# Side-chain changes in a nanobody designed against rubredoxin

The target was rubredoxin from Alcaligenaceae.

Target sequence: MQAVALNFPRAASCSANPPAQRSPAAQEAGDEADREFNVWACVLCSFVYDEAEGLPSEGIAPGTRWEDVPEEWCCPDCSAKKSDFEMVKI

Starting nanobody, numbered sequentially along the chain: QVQLVESGGGLVQAGGSLRLSCAASGSISYIELNGWYRQAPGKQRELVAVIDSNGDTEYADSVEGRSTISSDNAKNTVYLQLSSLKPEDTAVYYCNALARDYSRGNRLGLYWGQGTQVTVSS

Structure prediction before any mutation:
Amino acid sequence: MQAVALNFPRAASCSANPPAQRSPAAQEAGDEADREFNVWACVLCSFVYDEAEGLPSEGIAPGTRWEDVPEEWCCPDCSAKKSDFEMVKI
Amino acid sequence: QVQLVESGGGLVQAGGSLRLSCAASGSISYIELNGWYRQAPGKQRELVAVIDSNGDTEYADSVEGRSTISSDNAKNTVYLQLSSLKPEDTAVYYCNALARDYSRGNRLGLYWGQGTQVTVSS
Repeated sequence: MQAVALNFPRAASCSANPPAQRSPAAQEAGDEADREFNVWACVLCSFVYDEAEGLPSEGIAPGTRWEDVPEEWCCPDCSAKKSDFEMVKI
Repeated sequence: QVQLVESGGGLVQAGGSLRLSCAASGSISYIELNGWYRQAPGKQRELVAVIDSNGDTEYADSVEGRSTISSDNAKNTVYLQLSSLKPEDTAVYYCNALARDYSRGNRLGLYWGQGTQVTVSS
């Protein structure tokens, strides 16, 4: 398989990165869909990533856990990196 | 545009009481969670109390029995009543809200106030 030009759904969303190297998700992740979903908040602005809702406009399906959001993804409102997000504690 | 404004901070003697207020305004369709946090100089910000839309509350161990969080849904205002204050309670107190903004398609957001200083003198 010569899939050397894989890209995220939105090219150049934060910075140009090489295509993600991961294979399609294994089907075992289906059992993980029953785990409680978390909310992750940008520390620089008001944006939140809600795992239950995903971010379909950027090709991130509902139920996508934070760890499965690509590392090069950034906040659509302020461009903060994933390292600038914190889980909302209840 | 959702805005939070804290008030009620100030200087108080140990053993005293204060009521902090957090008024939310703007294009709010729904507030799912309100919280109070505090940060003392040189320390990490820590949770003090939270209240959800059902009225269920949770408190940090350090203030349990000495604090009460409550809400006035008609005014979109949440309160933190602090009593039996100690010098260790000296901090900037921040409120937040996990809320949906109808001007942004009911998108969920986390909004913070500017903070209000509480100083407890011995």

Every structure, and every verdict on whether a change strengthened, weakened or preserved binding, was computed rather than measured.

## R100→K

Carrying R100→K, the binder was predicted to bind the target less readily than the starting design, which was the first incumbent. R100, in the binder's CDR3 loop, had formed a salt bridge with target E53. Lysine kept the positive charge but found no stable partner, and binder L108 also lost its packing against target V39. Charge alone therefore seemed insufficient, perhaps because lysine lacks the reach and the multiple hydrogen-bond donors of arginine.

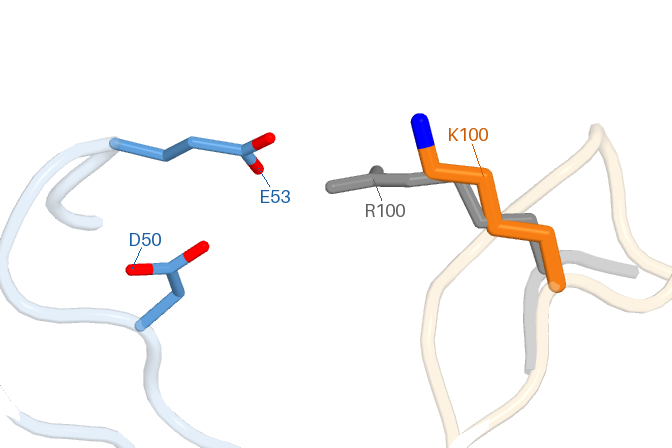
R100→K beside target D50 and E53, with the old side chain in gray, the new one in orange and target residues in blue. Only one of the repeated predictions is pictured each time, with dashes for its possible hydrogen bonds; the description keeps to bonds found in a majority of the models.

## L110→Q

With L110→Q introduced, the computed affinity for the target fell. In CDR3, L110 had rested against target A41 and shared a backbone-to-backbone hydrogen bond with target S46. Glutamine preserved both, so the contacts did not explain the decline, although a polar amide may be less comfortable than leucine beside the methyl group of an alanine.

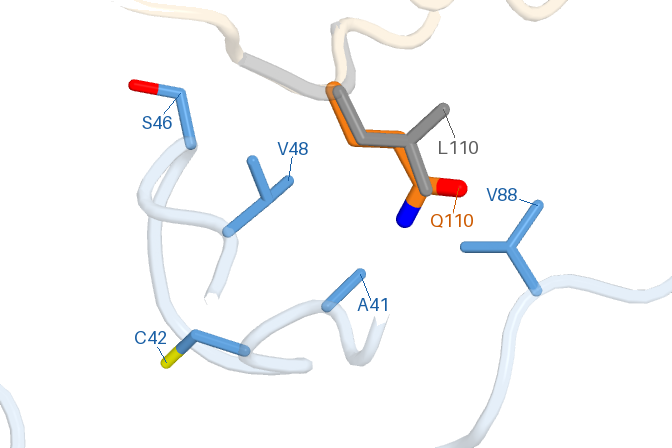
L110→Q among target A41, C42, S46, V48 and V88.

## L33→T

With L33→T, the modelled binder appeared to hold the target about as tightly, and the incumbent was retained. L33, in CDR1, had packed against target I90, which the shorter threonine only grazed. Binder L108 again lost its contact with target V39. Neither hydrophobic contact seemed essential in this setting.

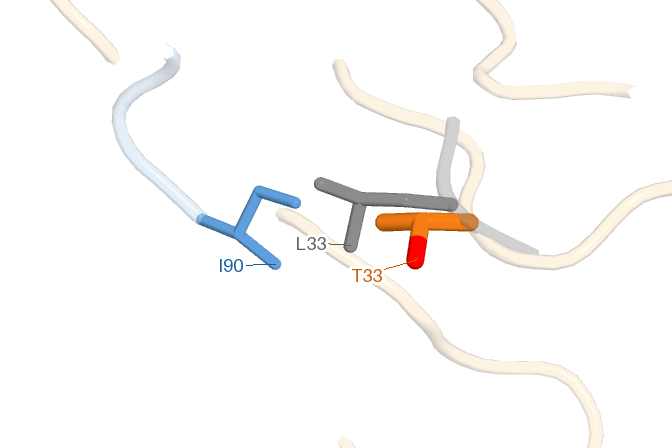
L33→T next to target I90.

## R107→I

For R107→I, the direction of predicted binding was steeply downward. This CDR3 arginine had formed a salt bridge with target D77, whereas isoleucine made no lasting contact with the target. A short, branched hydrocarbon has nothing to offer a carboxylate, and the missing ion pair was the likely cause.

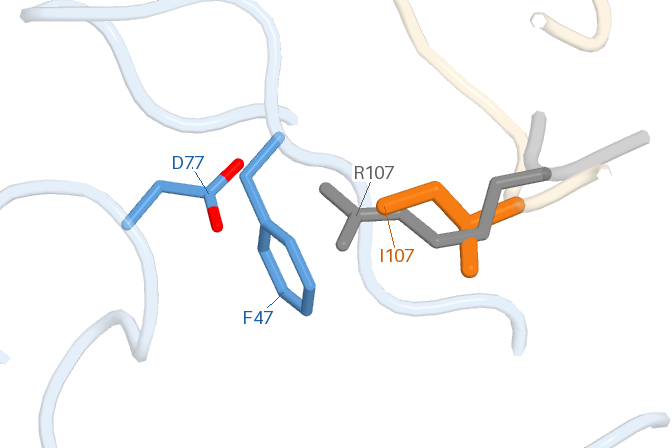
R107→I with target F47 and D77.

## R100→H

In this binder, R100→H reduced predicted binding. As with lysine, the salt bridge to target E53 disappeared without a replacement, along with the packing of binder L108 against target V39. Histidine is shorter than arginine and mostly uncharged at neutral pH, which probably made it a poor partner for the glutamate.

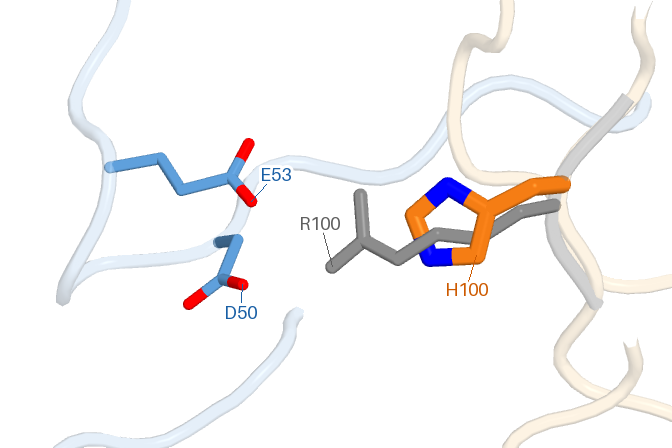
R100→H near target D50 and E53.

## G109→S

G109→S left the binder, by prediction, about as potent at binding as the incumbent. The CDR3 glycine had only brushed target S46 and V48. Serine settled against S46, and binder L98 gained packing with target V48. There was evidently room for a small side chain, but the added contacts brought no clear benefit and the change was not kept.

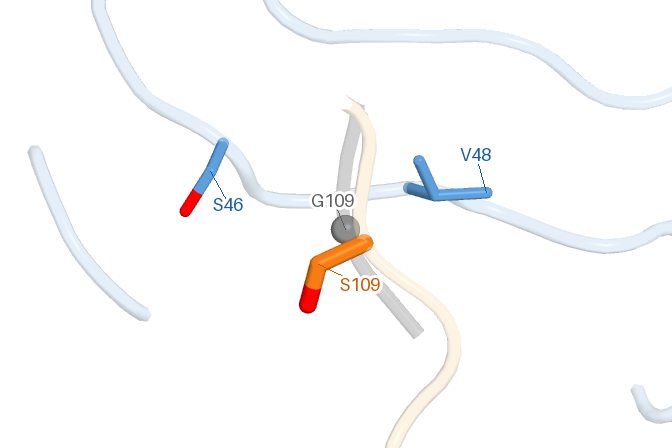
G109→S with target S46 and V48, the old binder superimposed on the new pose.

## R107→N

Bearing R107→N, the binder was expected to engage the target far less readily. The salt bridge to target D77 was lost, and the short, neutral asparagine held no target residue steadily. Elsewhere, binder L98 gained contact with target V48 while binder L108 lost target V39. Polarity was apparently no substitute for the length and charge of arginine.

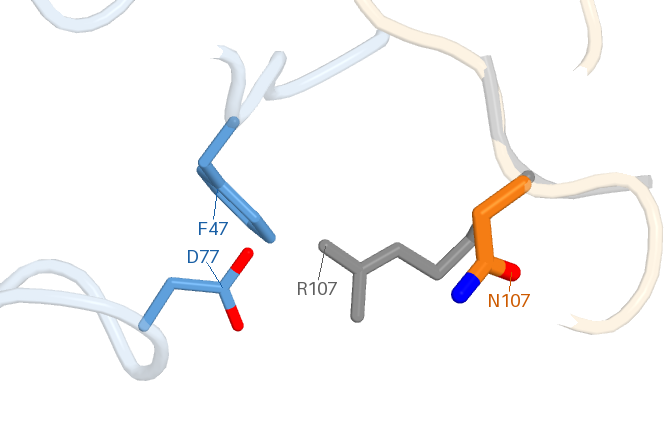
R107→N beside target F47 and D77.

## R100→Y

Once R100→Y was introduced, the modelled affinity dropped. Tyrosine did reach target E53, but with a hydrogen bond in place of the salt bridge, and binder L108 no longer packed against target V39. The mutant suggested that a neutral donor could not fully replace the charged pairing.

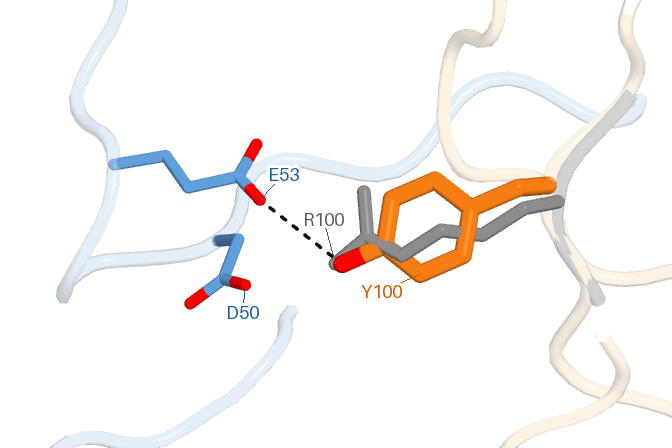
R100→Y alongside target D50 and E53.

## R100→S

With R100→S, the binder appeared in the prediction to bind far less tightly. Serine made no persistent target contact, and both the bridge to target E53 and the packing of binder L108 on target V39 were gone. The same contacts had been lost with lysine and histidine, so they did not explain the larger penalty. Serine may have fared worse because it gave up bulk as well as charge.

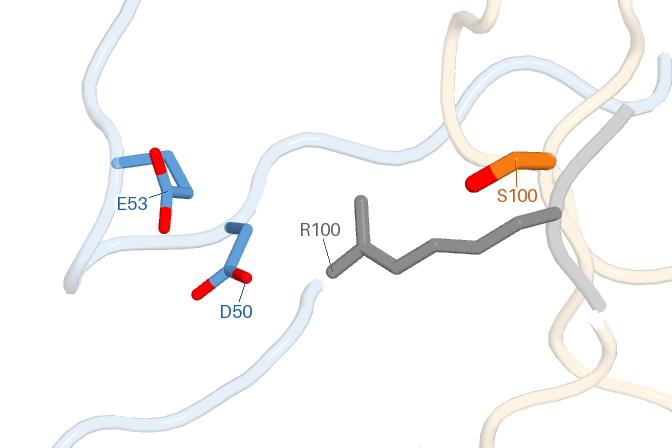
R100→S with target D50 and E53.

## R107→F

R107→F sent computed binding sharply downward. Phenylalanine gave up the salt bridge to target D77 and formed no stable contact, even with the nearby aromatic ring of target F47. As in the asparagine mutant, binder L98 picked up target V48 and binder L108 released target V39. Aliphatic, polar and aromatic replacements had all been very costly, pointing to the ion pair as the important feature.

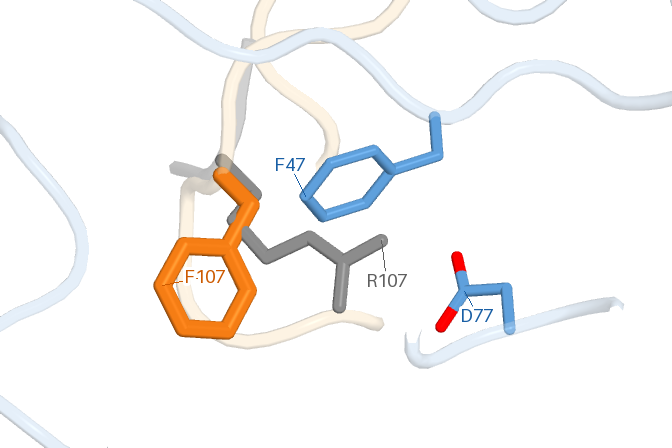
R107→F near target F47 and D77.

## R104→L

In this binder, R104→L boosted predicted binding, and the mutant became the incumbent. R104, in CDR3, had formed a second salt bridge with target D77, while leucine had no settled contact with the target. The contacts thus did not account for the gain. One possibility is that R107 already satisfied the aspartate, so that a second arginine added more repulsion and desolvation cost than attraction.

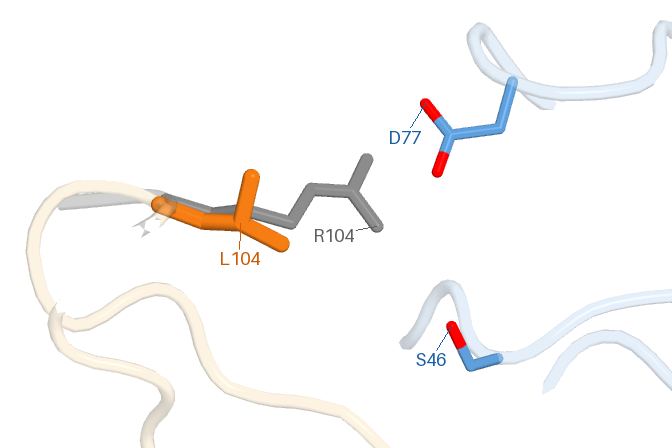
R104→L beside target S46 and D77.

## L110→Q in the L104 background

L110→Q rendered the binder far less potent in predicted binding than the new incumbent. Where leucine had packed against target A41, glutamine now hydrogen-bonded to the backbone of target C42, C45 and F47. It also lay against target S46 and retained a backbone hydrogen bond there, while binder L98 gained packing on target V88.

Glutamine had thus been unfavorable in both backgrounds, with different contacts. A plausible common reason is that removing an amide from water cost more than its interactions repaid, at a site better served by a hydrophobic side chain.

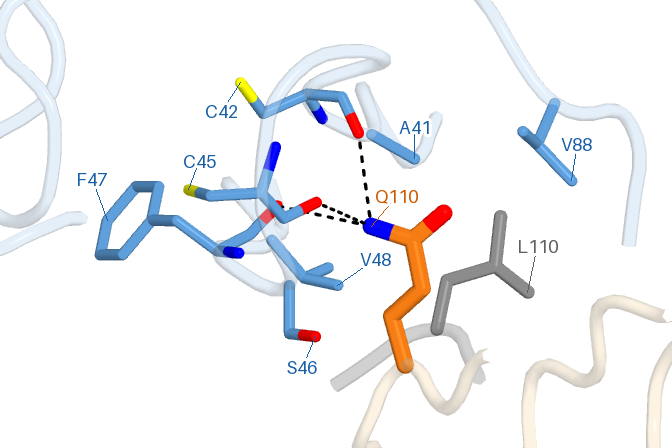
L110→Q among target A41, C42, C45, S46, F47, V48 and V88.

## L108→V

Given L108→V, the binder was predicted to bind much less readily. In the incumbent, this CDR3 leucine lay against target V48 and D50. The mutant could not be placed reliably on the target, so its contacts could not be interpreted. Valine is shorter and branches closer to the backbone, and it may have failed to span the same surface or disturbed the loop.

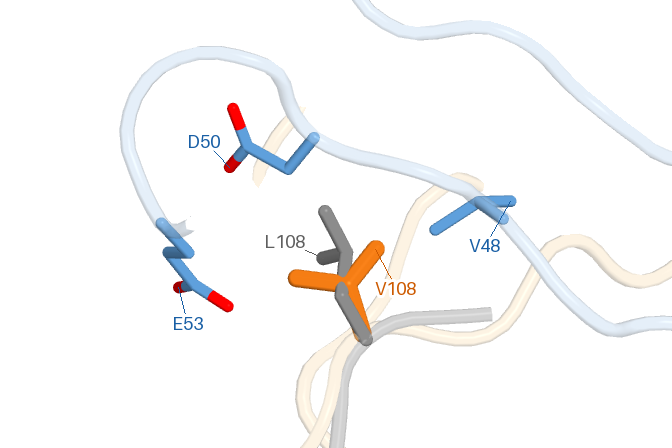
L108→V with target V48, D50 and E53, the mutant superimposed on the earlier design's pose.

## R107→N in the L104 background

With R107→N introduced into the incumbent, the expected affinity fell steeply. The arginine had still been paired with target D77, and without it no trustworthy binding arrangement emerged. Because position 104 was now leucine, the change removed the only remaining salt bridge to that aspartate, which may have left the loop unanchored.

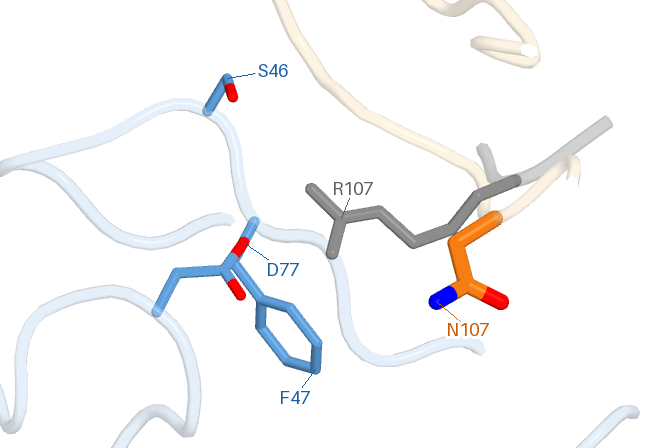
R107→N alongside target S46, F47 and D77.

## L33→G

With L33→G, the modelled binder appeared to bind more tightly, and the change joined R104→L in the incumbent. Packing against target I90 dwindled to a glancing contact, while R45, in the binder's framework, gained a salt bridge with target E86. Removing the CDR1 side chain, or freeing its backbone, may have let the nanobody settle into a position that allowed this pairing. Merely shortening it to threonine had not done so.

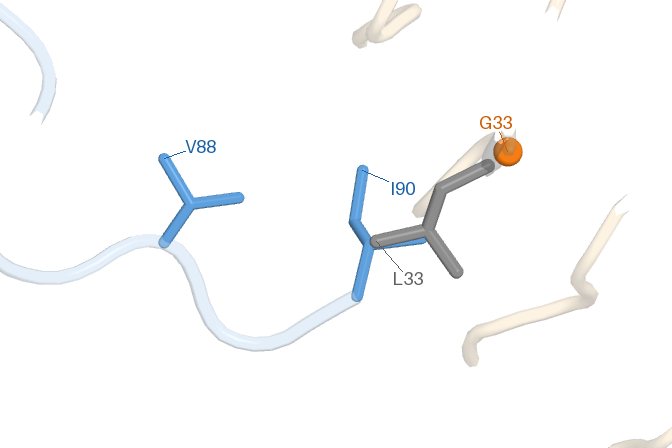
L33→G next to target V88 and I90.

## G33→S

For G33→S, predicted binding moved downward from that of the glycine-bearing incumbent. Serine, like glycine, only skimmed target I90, so the contacts offered no explanation. Even a small side chain may have taken up needed space or restricted the backbone.

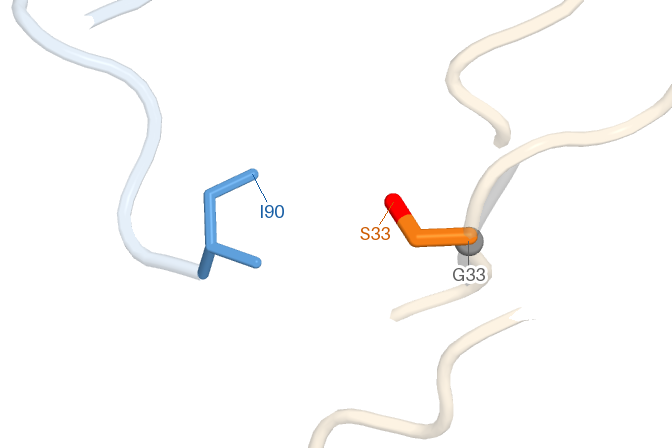
G33→S beside target I90.

## G33→R

In this binder, G33→R weakened computed binding. Arginine packed against target I90, which glycine had scarcely reached, but the added contact did not pay off. Its bulk may have hindered the fit that glycine allowed, and a charged group is also a poor match for isoleucine.

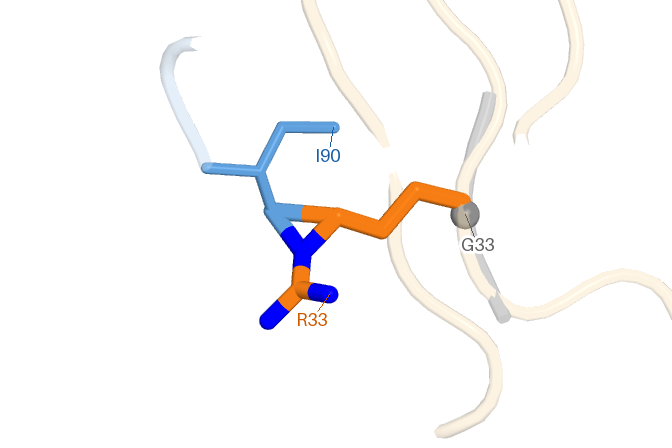
G33→R with target I90.

## G33→M

G33→M made the binder, by prediction, less potent at binding than the incumbent. Methionine turned the faint contact with target I90 into hydrophobic packing, a chemically reasonable pairing. Since glycine had also outperformed leucine, serine and arginine, the absence of a side chain seemed to matter more here than any match to I90.

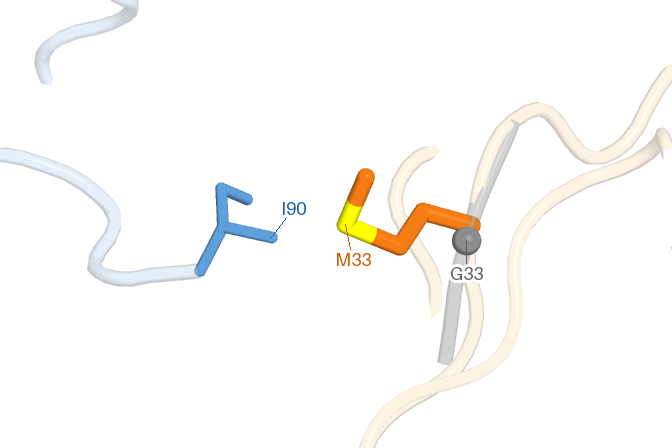
G33→M near target I90.

## R104→L + L33→G

The best design overall carried R104→L + L33→G. It was predicted to bind far better than the starting nanobody, and its interface was modelled with confidence.

Final sequence: QVQLVESGGGLVQAGGSLRLSCAASGSISYIEGNGWYRQAPGKQRELVAVIDSNGDTEYADSVEGRSTISSDNAKNTVYLQLSSLKPEDTAVYYCNALARDYSLGNRLGLYWGQGTQVTVSS

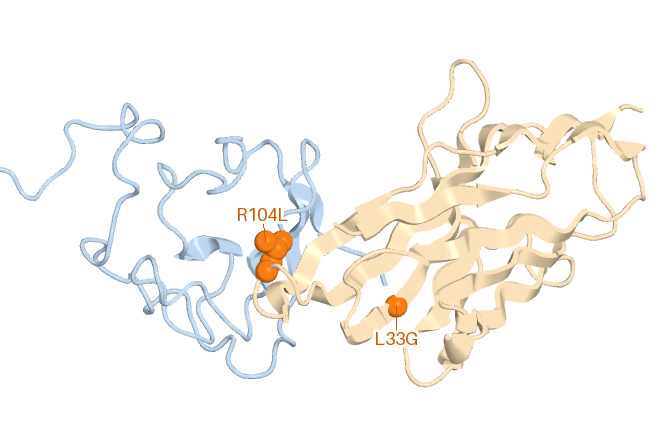
The whole final complex, with the target in pale blue, the binder in pale orange and the changes R104→L + L33→G as orange spheres.

Against this target, the predictions favored a CDR3 held by two arginines, R100 paired with target E53 and R107 with target D77. Every replacement tried at either position lowered predicted binding, including lysine at 100. They also favored leucine at binder position 108, against target V39, V48 and D50, and at 110, against target A41 with a backbone hydrogen bond to target S46. Three further binder residues completed the interface but were never varied: Y111 on target S46, V50 of CDR2 on target I90, and framework R45 bridging to target E86.

Elsewhere, the predictions favored less direct contact, with glycine at binder position 33 and leucine at 104 in place of a second arginine for target D77. They argued against giving up either anchoring arginine, shortening L108 to valine, placing glutamine at 110, or restoring a side chain at 33, even where the replacement added hydrogen bonds or packing.